The target is a DUF4136 domain-containing protein from Alphaproteobacteria, possibly just one domain of it. The site of interest spans helices rich in arginine and neighbouring loops that carry methionine, proline and threonine.

Target sequence: MGIRLLLASAAVFAFAAPAWAQSTPVSFSPEFQNSLEETYGVREGEVLRTAVSDAISRELTRRGVSADSASIEVTIVNAEPNRPTMQQMFDRPSLDMRSISVGGAELRATVHGANGATTEVTHRRFNHSLEDILGAATTWSEARHAIRQFAVKVADAYIATPR

The binder starts as this 85-residue minibinder: SELKKLFEKFYNDKSISKEDFLWYLGMQIDYYVQDDEEHEEAEKALEKLYNKDPKDYTEEDFEDIEKYFSPEAIEQFKEFVEKNK

In silico complex, binder last:
């Protein structure tokens, strides 16, 4: 007795959500791209790209909206880790592996609306407080904080931009 | 995963410090804990470990972070702490 295995479960997963559905485009400034390639490691770019797109998506969802991926374009102008990246640890540079550094990020977005309207959003946060530096427990702690603040600004700009 | 392989290589070098171990755990939080509130809670739990002498770590301290890591990673951390008291 053969059981006819319909492709129901395979068909469900064979049509994984189209790639267009998941993220705001995020690029890097030339200077930060070079830092990723030469110092931090290119994998860290994906960590930060994902953090930005997820933070913006969450803030839009909290406001009850979704954005066309072409409506928001983001550039990470710069970011600094609080703690060494995986690539830095492997390369054994003259960097002190136990160092805590300031950390943070600088980000830019363009939000597109109707009739060629655009809104520019900028955000820069690099902490200088000893309390903030000592509280930075993960590689990109303060960059993630900056990204969360930036995502609030982007979502607010999206809502305010005429459509 | 590549993070686990990296850490195991580092750990077997015997030059591993508390800070190196906590760095490894922080990398996992950065990679896998996506919810903002959960990420902040995990960061605070890890921060407490950074600022505390390993000889003073309690079972509660380990319990605060254990949901973010594999049981294997937590056991390795506990063994490391015990050896370095």
């Amino acid at each position: 007795m053969g059981i006819r295995l319909l492709l129901a479960s395979a068909a469900v997963f064979a049509f994984a959500a189209p790639a267009w559905a998941q993220s705001t485009p995020v690029s890097f400034s030339p200077e930060f791209q070079n830092s990723l390639e030469e110092t931090y490691g290119v994998r860290e770019g994906e960590v930060l790209r994902t953090a930005v797109s997820d933070a913006i998506s969450r803030e839009l969802t909290r406001r009850g909206v979704s954005a066309d991926s072409a409506s928001i374009e983001v550039t990470i102008v710069n970011a600094e880790p609080n703690r060494p990246t995986m690539q830095q640890m492997f390369d054994r540079p003259s960097l002190d592996m136990r160092s805590i550094s300031v950390g943070g990020a600088e980000l830019r977005a363009t939000v597109h609306g109707a009739n060629g309207a655009t809104t520019e959003v900028t955000h820069r946060r690099f902490n200088h407080s000893l309390e903030d530096i000592l509280g930075a427990a993960t590689t990109w702690s303060e960059a993630r904080h900056a990204i969360r603040q930036f995502a609030v600004k982007v979502a607010d700009a999206y809502i305010a931009t005429p459509r | 995963s590549e993070l686990k392989k990296l850490f195991e290589k580092f750990y077997n070098d015997k030059s591993i410090s508390k800070e190196d171990f906590l760095w490894y755990l922080g990398m996992q939080i950065d990679y896998y804990v996506q919810d903002d509130e959960e990420h902040e809670e995990a960061e605070k739990a890890l921060e407490k470990l950074y600022n505390k002498d390993p000889k003073d770590y309690t079972e509660e301290d380990f319990e605060d972070i254990e949901k973010y890591f594999s049981p294997e990673a937590i056991e390795q951390f506990k063994e490391f702490v015990e050896k370095n008291k």

Every structure here is computed, and every outcome reflects a model's assessment of the interface rather than a measurement. The starting binder, for which no reliable placement is predicted, is our first incumbent, the best design so far. Each new design changes the incumbent and replaces it only by doing better.

## Design 1

A colleague thinks Leu6Tyr + Glu19Arg binds more poorly than the incumbent; does the prediction agree? Yes, it does. Helix 1 gains an aromatic ring and a charge in helix 2 is reversed, but neither version docks convincingly, so contacts cannot explain the decline.

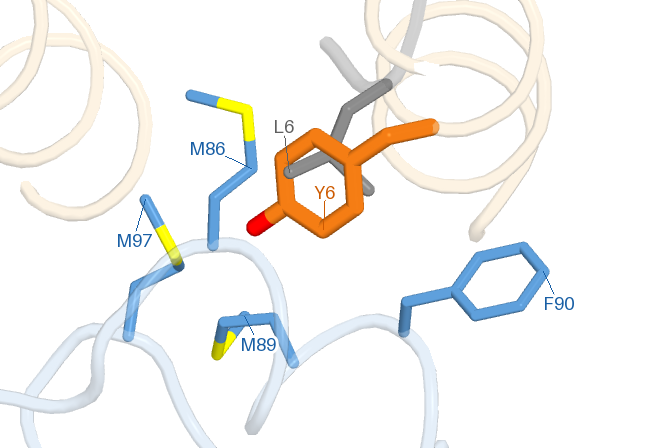
Leu6Tyr, with the old binder laid onto the new pose, shows the old side chain in gray, the new in orange, and target Met86, Met89, Phe90 and Met97 in blue. Dashes in these pictures mark polar contacts in a single prediction; the text goes by what most predictions agree on, which may be fewer bonds.

## Design 2

How does Gly26Gln + Glu43Tyr + Asn51Lys affect the predicted favourability of binding? It goes down. Helix 2 acquires a polar side chain, while helix 3 loses an acid and gains a base. A more positive binder may suit an arginine-rich site poorly, though without a dependable pose this is conjecture.

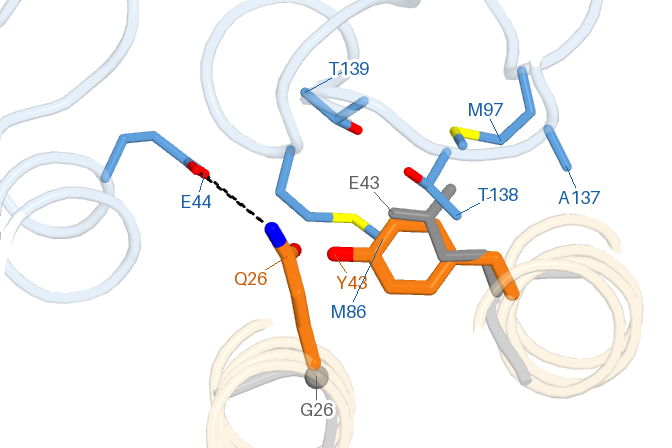
Glu43Tyr + Gly26Gln, with the old binder laid onto the new pose, near target Glu44, Met86, Met97 and Thr138.

## Design 3

Is binding gained or reduced with Glu40Asp + Tyr50Gln? Reduced, the model predicts. In helix 3, an acid shortens and an aromatic ring gives way to an amide. The placement remains uncertain, and so does the reason.

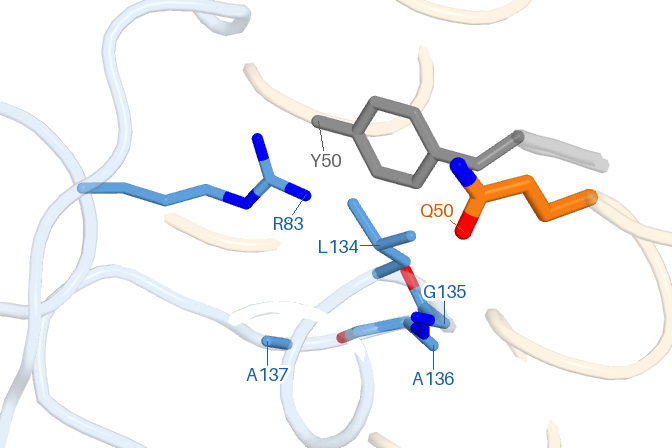
Tyr50Gln beside target Arg83 and Leu134 through Ala137.

## Design 4

Is my colleague right that Tyr31Phe + Glu47Met weakens binding? No, predicted binding is comparable. Contacts do emerge: Phe31 in helix 2 rests against target Arg43 and Val47, and Met47 in helix 3 against target Ala136 and Ala137. These nonpolar side chains find plausible partners but bring no clear advantage, so the starting binder remains the incumbent.

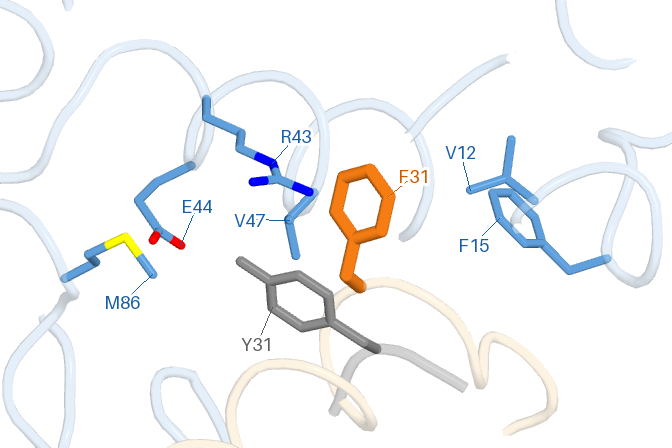
Tyr31Phe with target Arg43, Glu44, Val47 and Met86.

## Design 5

What does Asp30Tyr + Glu47Ser + Asn51Gln do to the computed favourability of binding? It lowers it. Helices 2 and 3 each lose an acid, which might reduce attraction to the target's arginines, but there is no settled interface on which to check that idea.

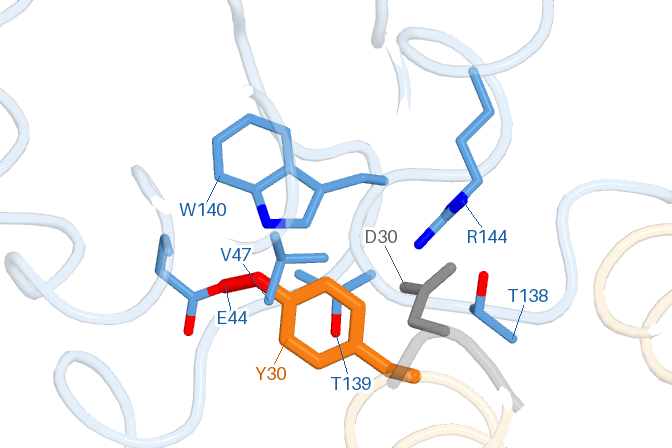
Asp30Tyr near target Val47, Thr138, Thr139, Trp140 and Arg144.

## Design 6

Do we gain or lose binding with Trp23Val + Gln34Asp? We gain, by prediction, and both changes carry forward. The binder now has a defined placement. Val23 in helix 2 lies against target Arg83 and Met97, while Asp34, in a loop, only grazes target Asp54. Compact valine may fit where tryptophan is too bulky, though we cannot separate the two changes.

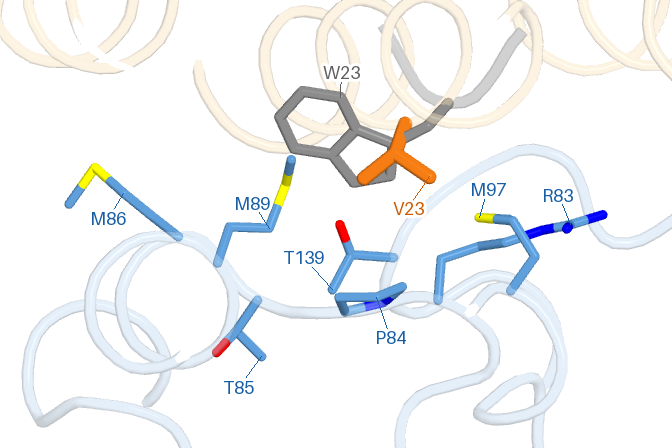
Trp23Val among target Arg83, Pro84, Met89 and Met97.

## Design 7

My colleague expects poorer binding from Lys9Phe + Phe10Ser + Leu46Gln; would you agree? The prediction does. In the incumbent, Lys9 and Phe10 of helix 1 touch target Phe90 and Met89 respectively, and Leu46 of helix 3 touches target Ala137. The new design loses its clear placement, perhaps because two hydrophobic contact residues turn polar.

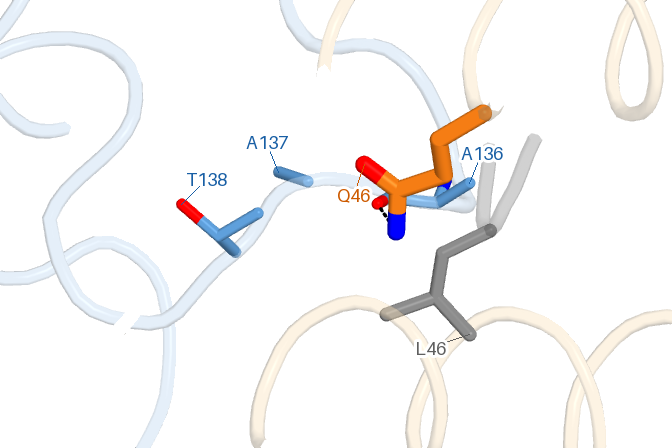
Leu46Gln beside target Ala136, Ala137 and Thr138.

## Design 8

Which way does Phe10Leu + Asp35Asn move the modelled favourability of binding? Up, giving a new incumbent. Leu10 keeps the contact with target Met89 and adds target Met97. In the loop, Asp35 has no steady partner, whereas Asn35 brushes target Asp54. The pose also shifts, bringing binder Asp34 against target Thr50 and binder Asp36 against target Asp54 and Ala55, so the benefit may come from the overall seating.

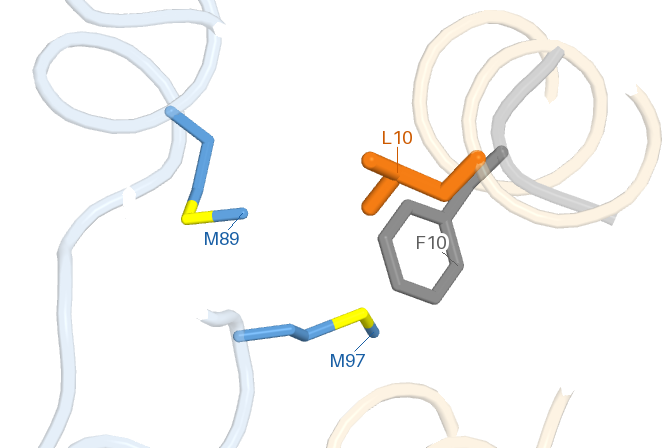
Phe10Leu, with the old binder laid onto the new pose, beside target Met89 and Met97.

## Design 9

Is binding gained or reduced with Leu10Phe + Asp20Arg + Asp36Glu? Gained, in the model, and all three are kept. The restored Phe10 has no steady contact, as the pose shifts and other helix 1 residues leave target Met86 and Met89. Arg20 in helix 2 touches target Met97, giving up aspartate's salt bridge to target Arg98 but also its like-charge approach to target Asp96.

In helix 3, Glu36 pairs with target Arg144, where Asp36 pairs with target Arg58 and Arg148. Binder Glu40 picks up target Arg148, and binder Met27 meets target Met86. Helices 2 and 3 seem to more than repay what helix 1 loses.

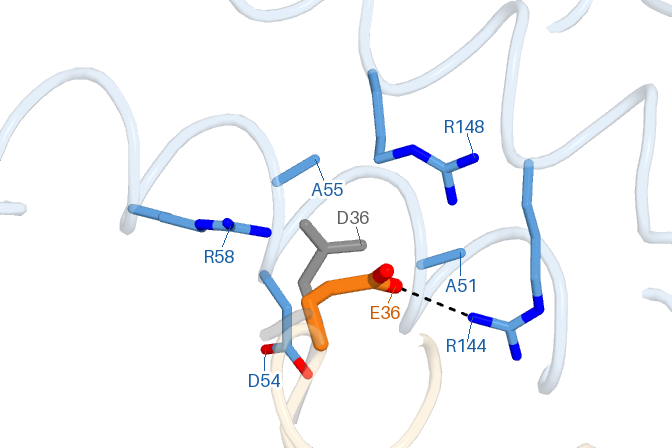
Asp36Glu with target Asp54, Arg58, Arg144 and Arg148.

## Design 10

Does Val23Tyr + Glu43Tyr bind more poorly, as my colleague suspects? Yes, predicted binding is far weaker, with no reliable pose. The incumbent's Val23 sits on target Met97, and its Glu43, in helix 3, touches target Thr138 and hydrogen-bonds to target Ser141. A large ring could crowd either spot.

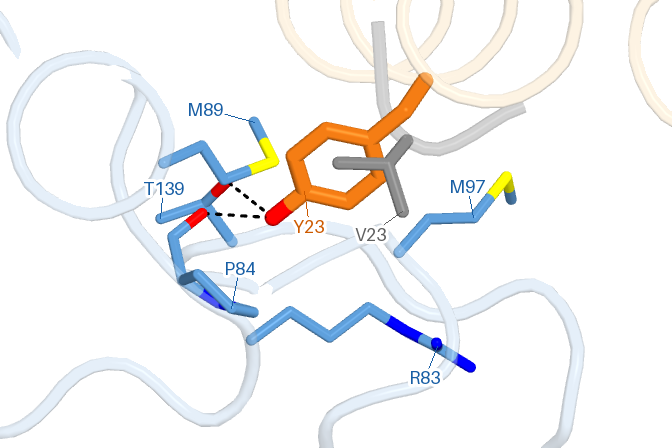
Val23Tyr among target Arg83, Pro84, Met89 and Met97.

## Design 11

How does the predicted favourability of binding respond to Arg20Met + Glu40Tyr + Glu43Thr? It falls sharply, and the docking becomes uncertain. Binder Arg20 no longer offers its contact to target Met97, tyrosine cannot reproduce Glu40's salt bridges to target Arg58 and Arg148, and threonine may be too short to reach target Ser141. Any of these could contribute.

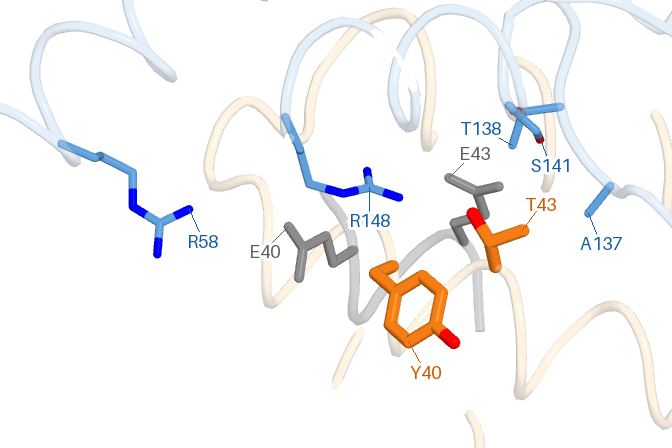
Glu43Thr + Glu40Tyr near target Arg58, Thr138, Ser141 and Arg148.

## Design 12

Is binding won or lost with Met27Asp + His39Tyr? Much is lost, the model predicts. Met27 in helix 2 covers target Thr85 and Met86. Asp27 still touches the latter and pairs with target Arg43, but sits close to target Glu44. In helix 3, Tyr39 hydrogen-bonds to target Thr138, replacing histidine's bond to target Arg144. Charge repulsion and poorer hydrophobic packing may outweigh the new bonds.

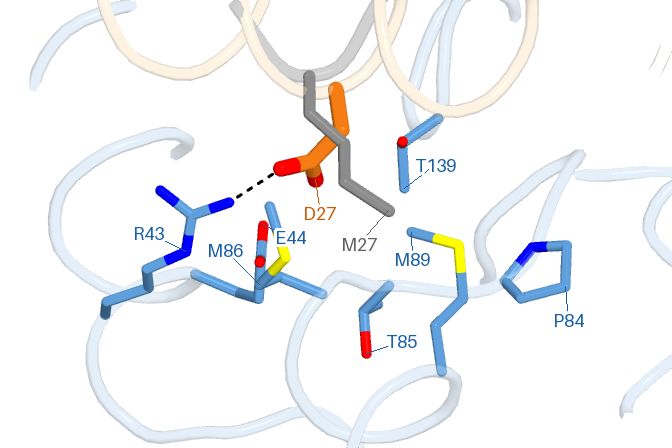
Met27Asp with target Arg43, Glu44, Thr85 and Met86.

## Design 13

Should we believe my colleague that Arg20Gln + Asp30Phe + Glu36Lys weakens binding? Yes, the predicted drop is large, and no clear pose survives. The incumbent's Asp30, in helix 2, hydrogen-bonds to target Thr138 and the backbone of target Thr139 and Trp140, and forms a salt bridge with target Arg144. A phenyl ring can do none of this. Lys36 also reverses a charge paired with that arginine, and Gln20 replaces a partner of target Met97, so the blame may be shared.

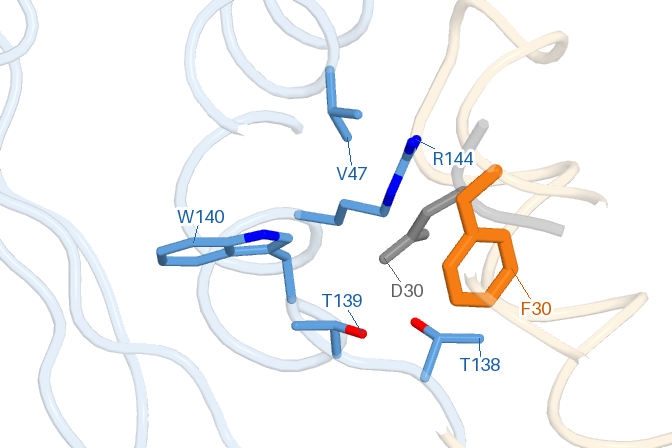
Asp30Phe, laid onto the earlier design's pose, beside target Thr138, Thr139, Trp140 and Arg144.

## Design 14

How is the computed favourability of binding affected by Lys5Glu + Tyr31Asp + Asn35Asp? It rises greatly, and this becomes the incumbent. Tyr31 lies against target Arg43, Val47 and Met86 and hydrogen-bonds to target Glu44; Asp31 trades all that for a salt bridge with target Arg43. Neither Glu5 in helix 1 nor the restored Asp35 holds a steady contact.

Elsewhere, binder Glu19 settles against target Asp96 and Arg98, and its backbone hydrogen-bonds to that of target Met97. The new ion pair, this loop contact and the added negative charge may all help.

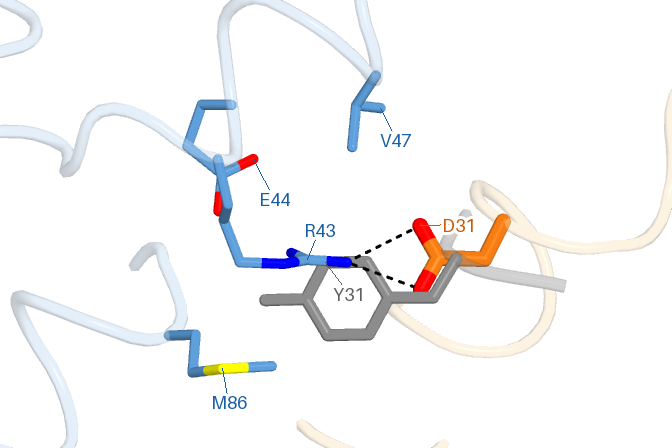
Tyr31Asp with target Arg43, Glu44, Val47 and Met86.

## Design 15

Is binding gained or reduced with Asp31Glu + Glu36Asp? Greatly reduced, by prediction, although both charges are preserved. Glu31 still pairs with target Arg43. Asp36 stays against target Arg148 and gains a salt bridge to target Arg58, but approaches target Glu59. Meanwhile, binder Glu19 loses its backbone bond to target Met97. Side-chain length apparently influences how the whole binder sits.

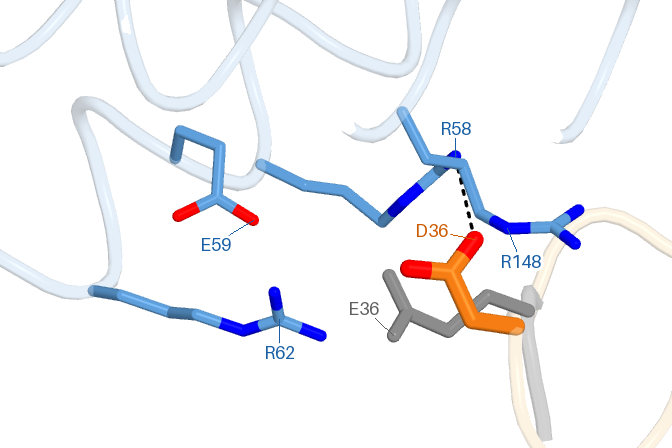
Glu36Asp near target Arg58, Glu59, Arg62 and Arg148.

## What the target wants

Design 14 is the best overall, with far stronger predicted binding than the start and a confidently modelled interface. Its net changes are Lys5Glu + Asp20Arg + Trp23Val + Tyr31Asp + Gln34Asp + Asp36Glu.

Its sequence: SELKELFEKFYNDKSISKERFLVYLGMQIDDYVDDEEEHEEAEKALEKLYNKDPKDYTEEDFEDIEKYFSPEAIEQFKEFVEKNK

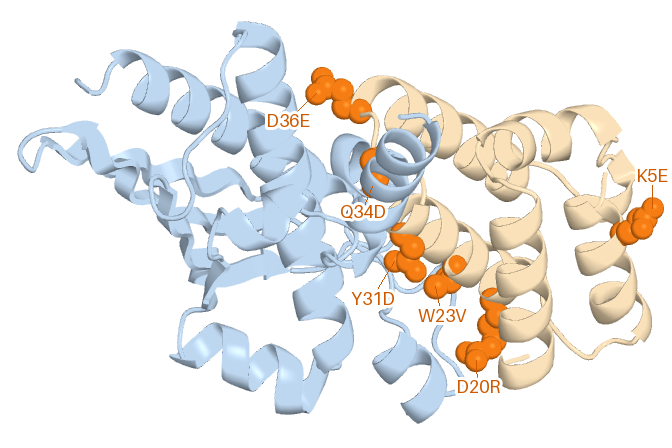
The final complex, with the target pale blue, the binder pale orange, and side chains that differ from the start as orange spheres.

The predictions favour an interface carried by binder helices 2 and 3. Against the target's Met86, Met89 and Met97, they favour hydrophobic side chains: compact Val23 and flexible Met27, supported by Leu22, Tyr24, Leu46 and Tyr50. Binder Glu19 and Arg20 add hydrogen bonds to the backbone in the same region.

Toward the target's arginines they favour acids, with binder Asp30 meeting Arg144 and the nearby loop, Asp31 meeting Arg43, and Glu36 and Glu40 meeting Arg148. Binder His39 and Glu43 supply hydrogen bonds to target Arg144 and Ser141 respectively.

Because the changes come in groups, rules for single positions remain inferences. Still, the predictions argue against a bulky ring at binder position 23, an acid at 27, a polar residue at 46, and removing the acids at 30, 36, 40 and 43. They also caution against treating aspartate and glutamate as interchangeable at 31 and 36.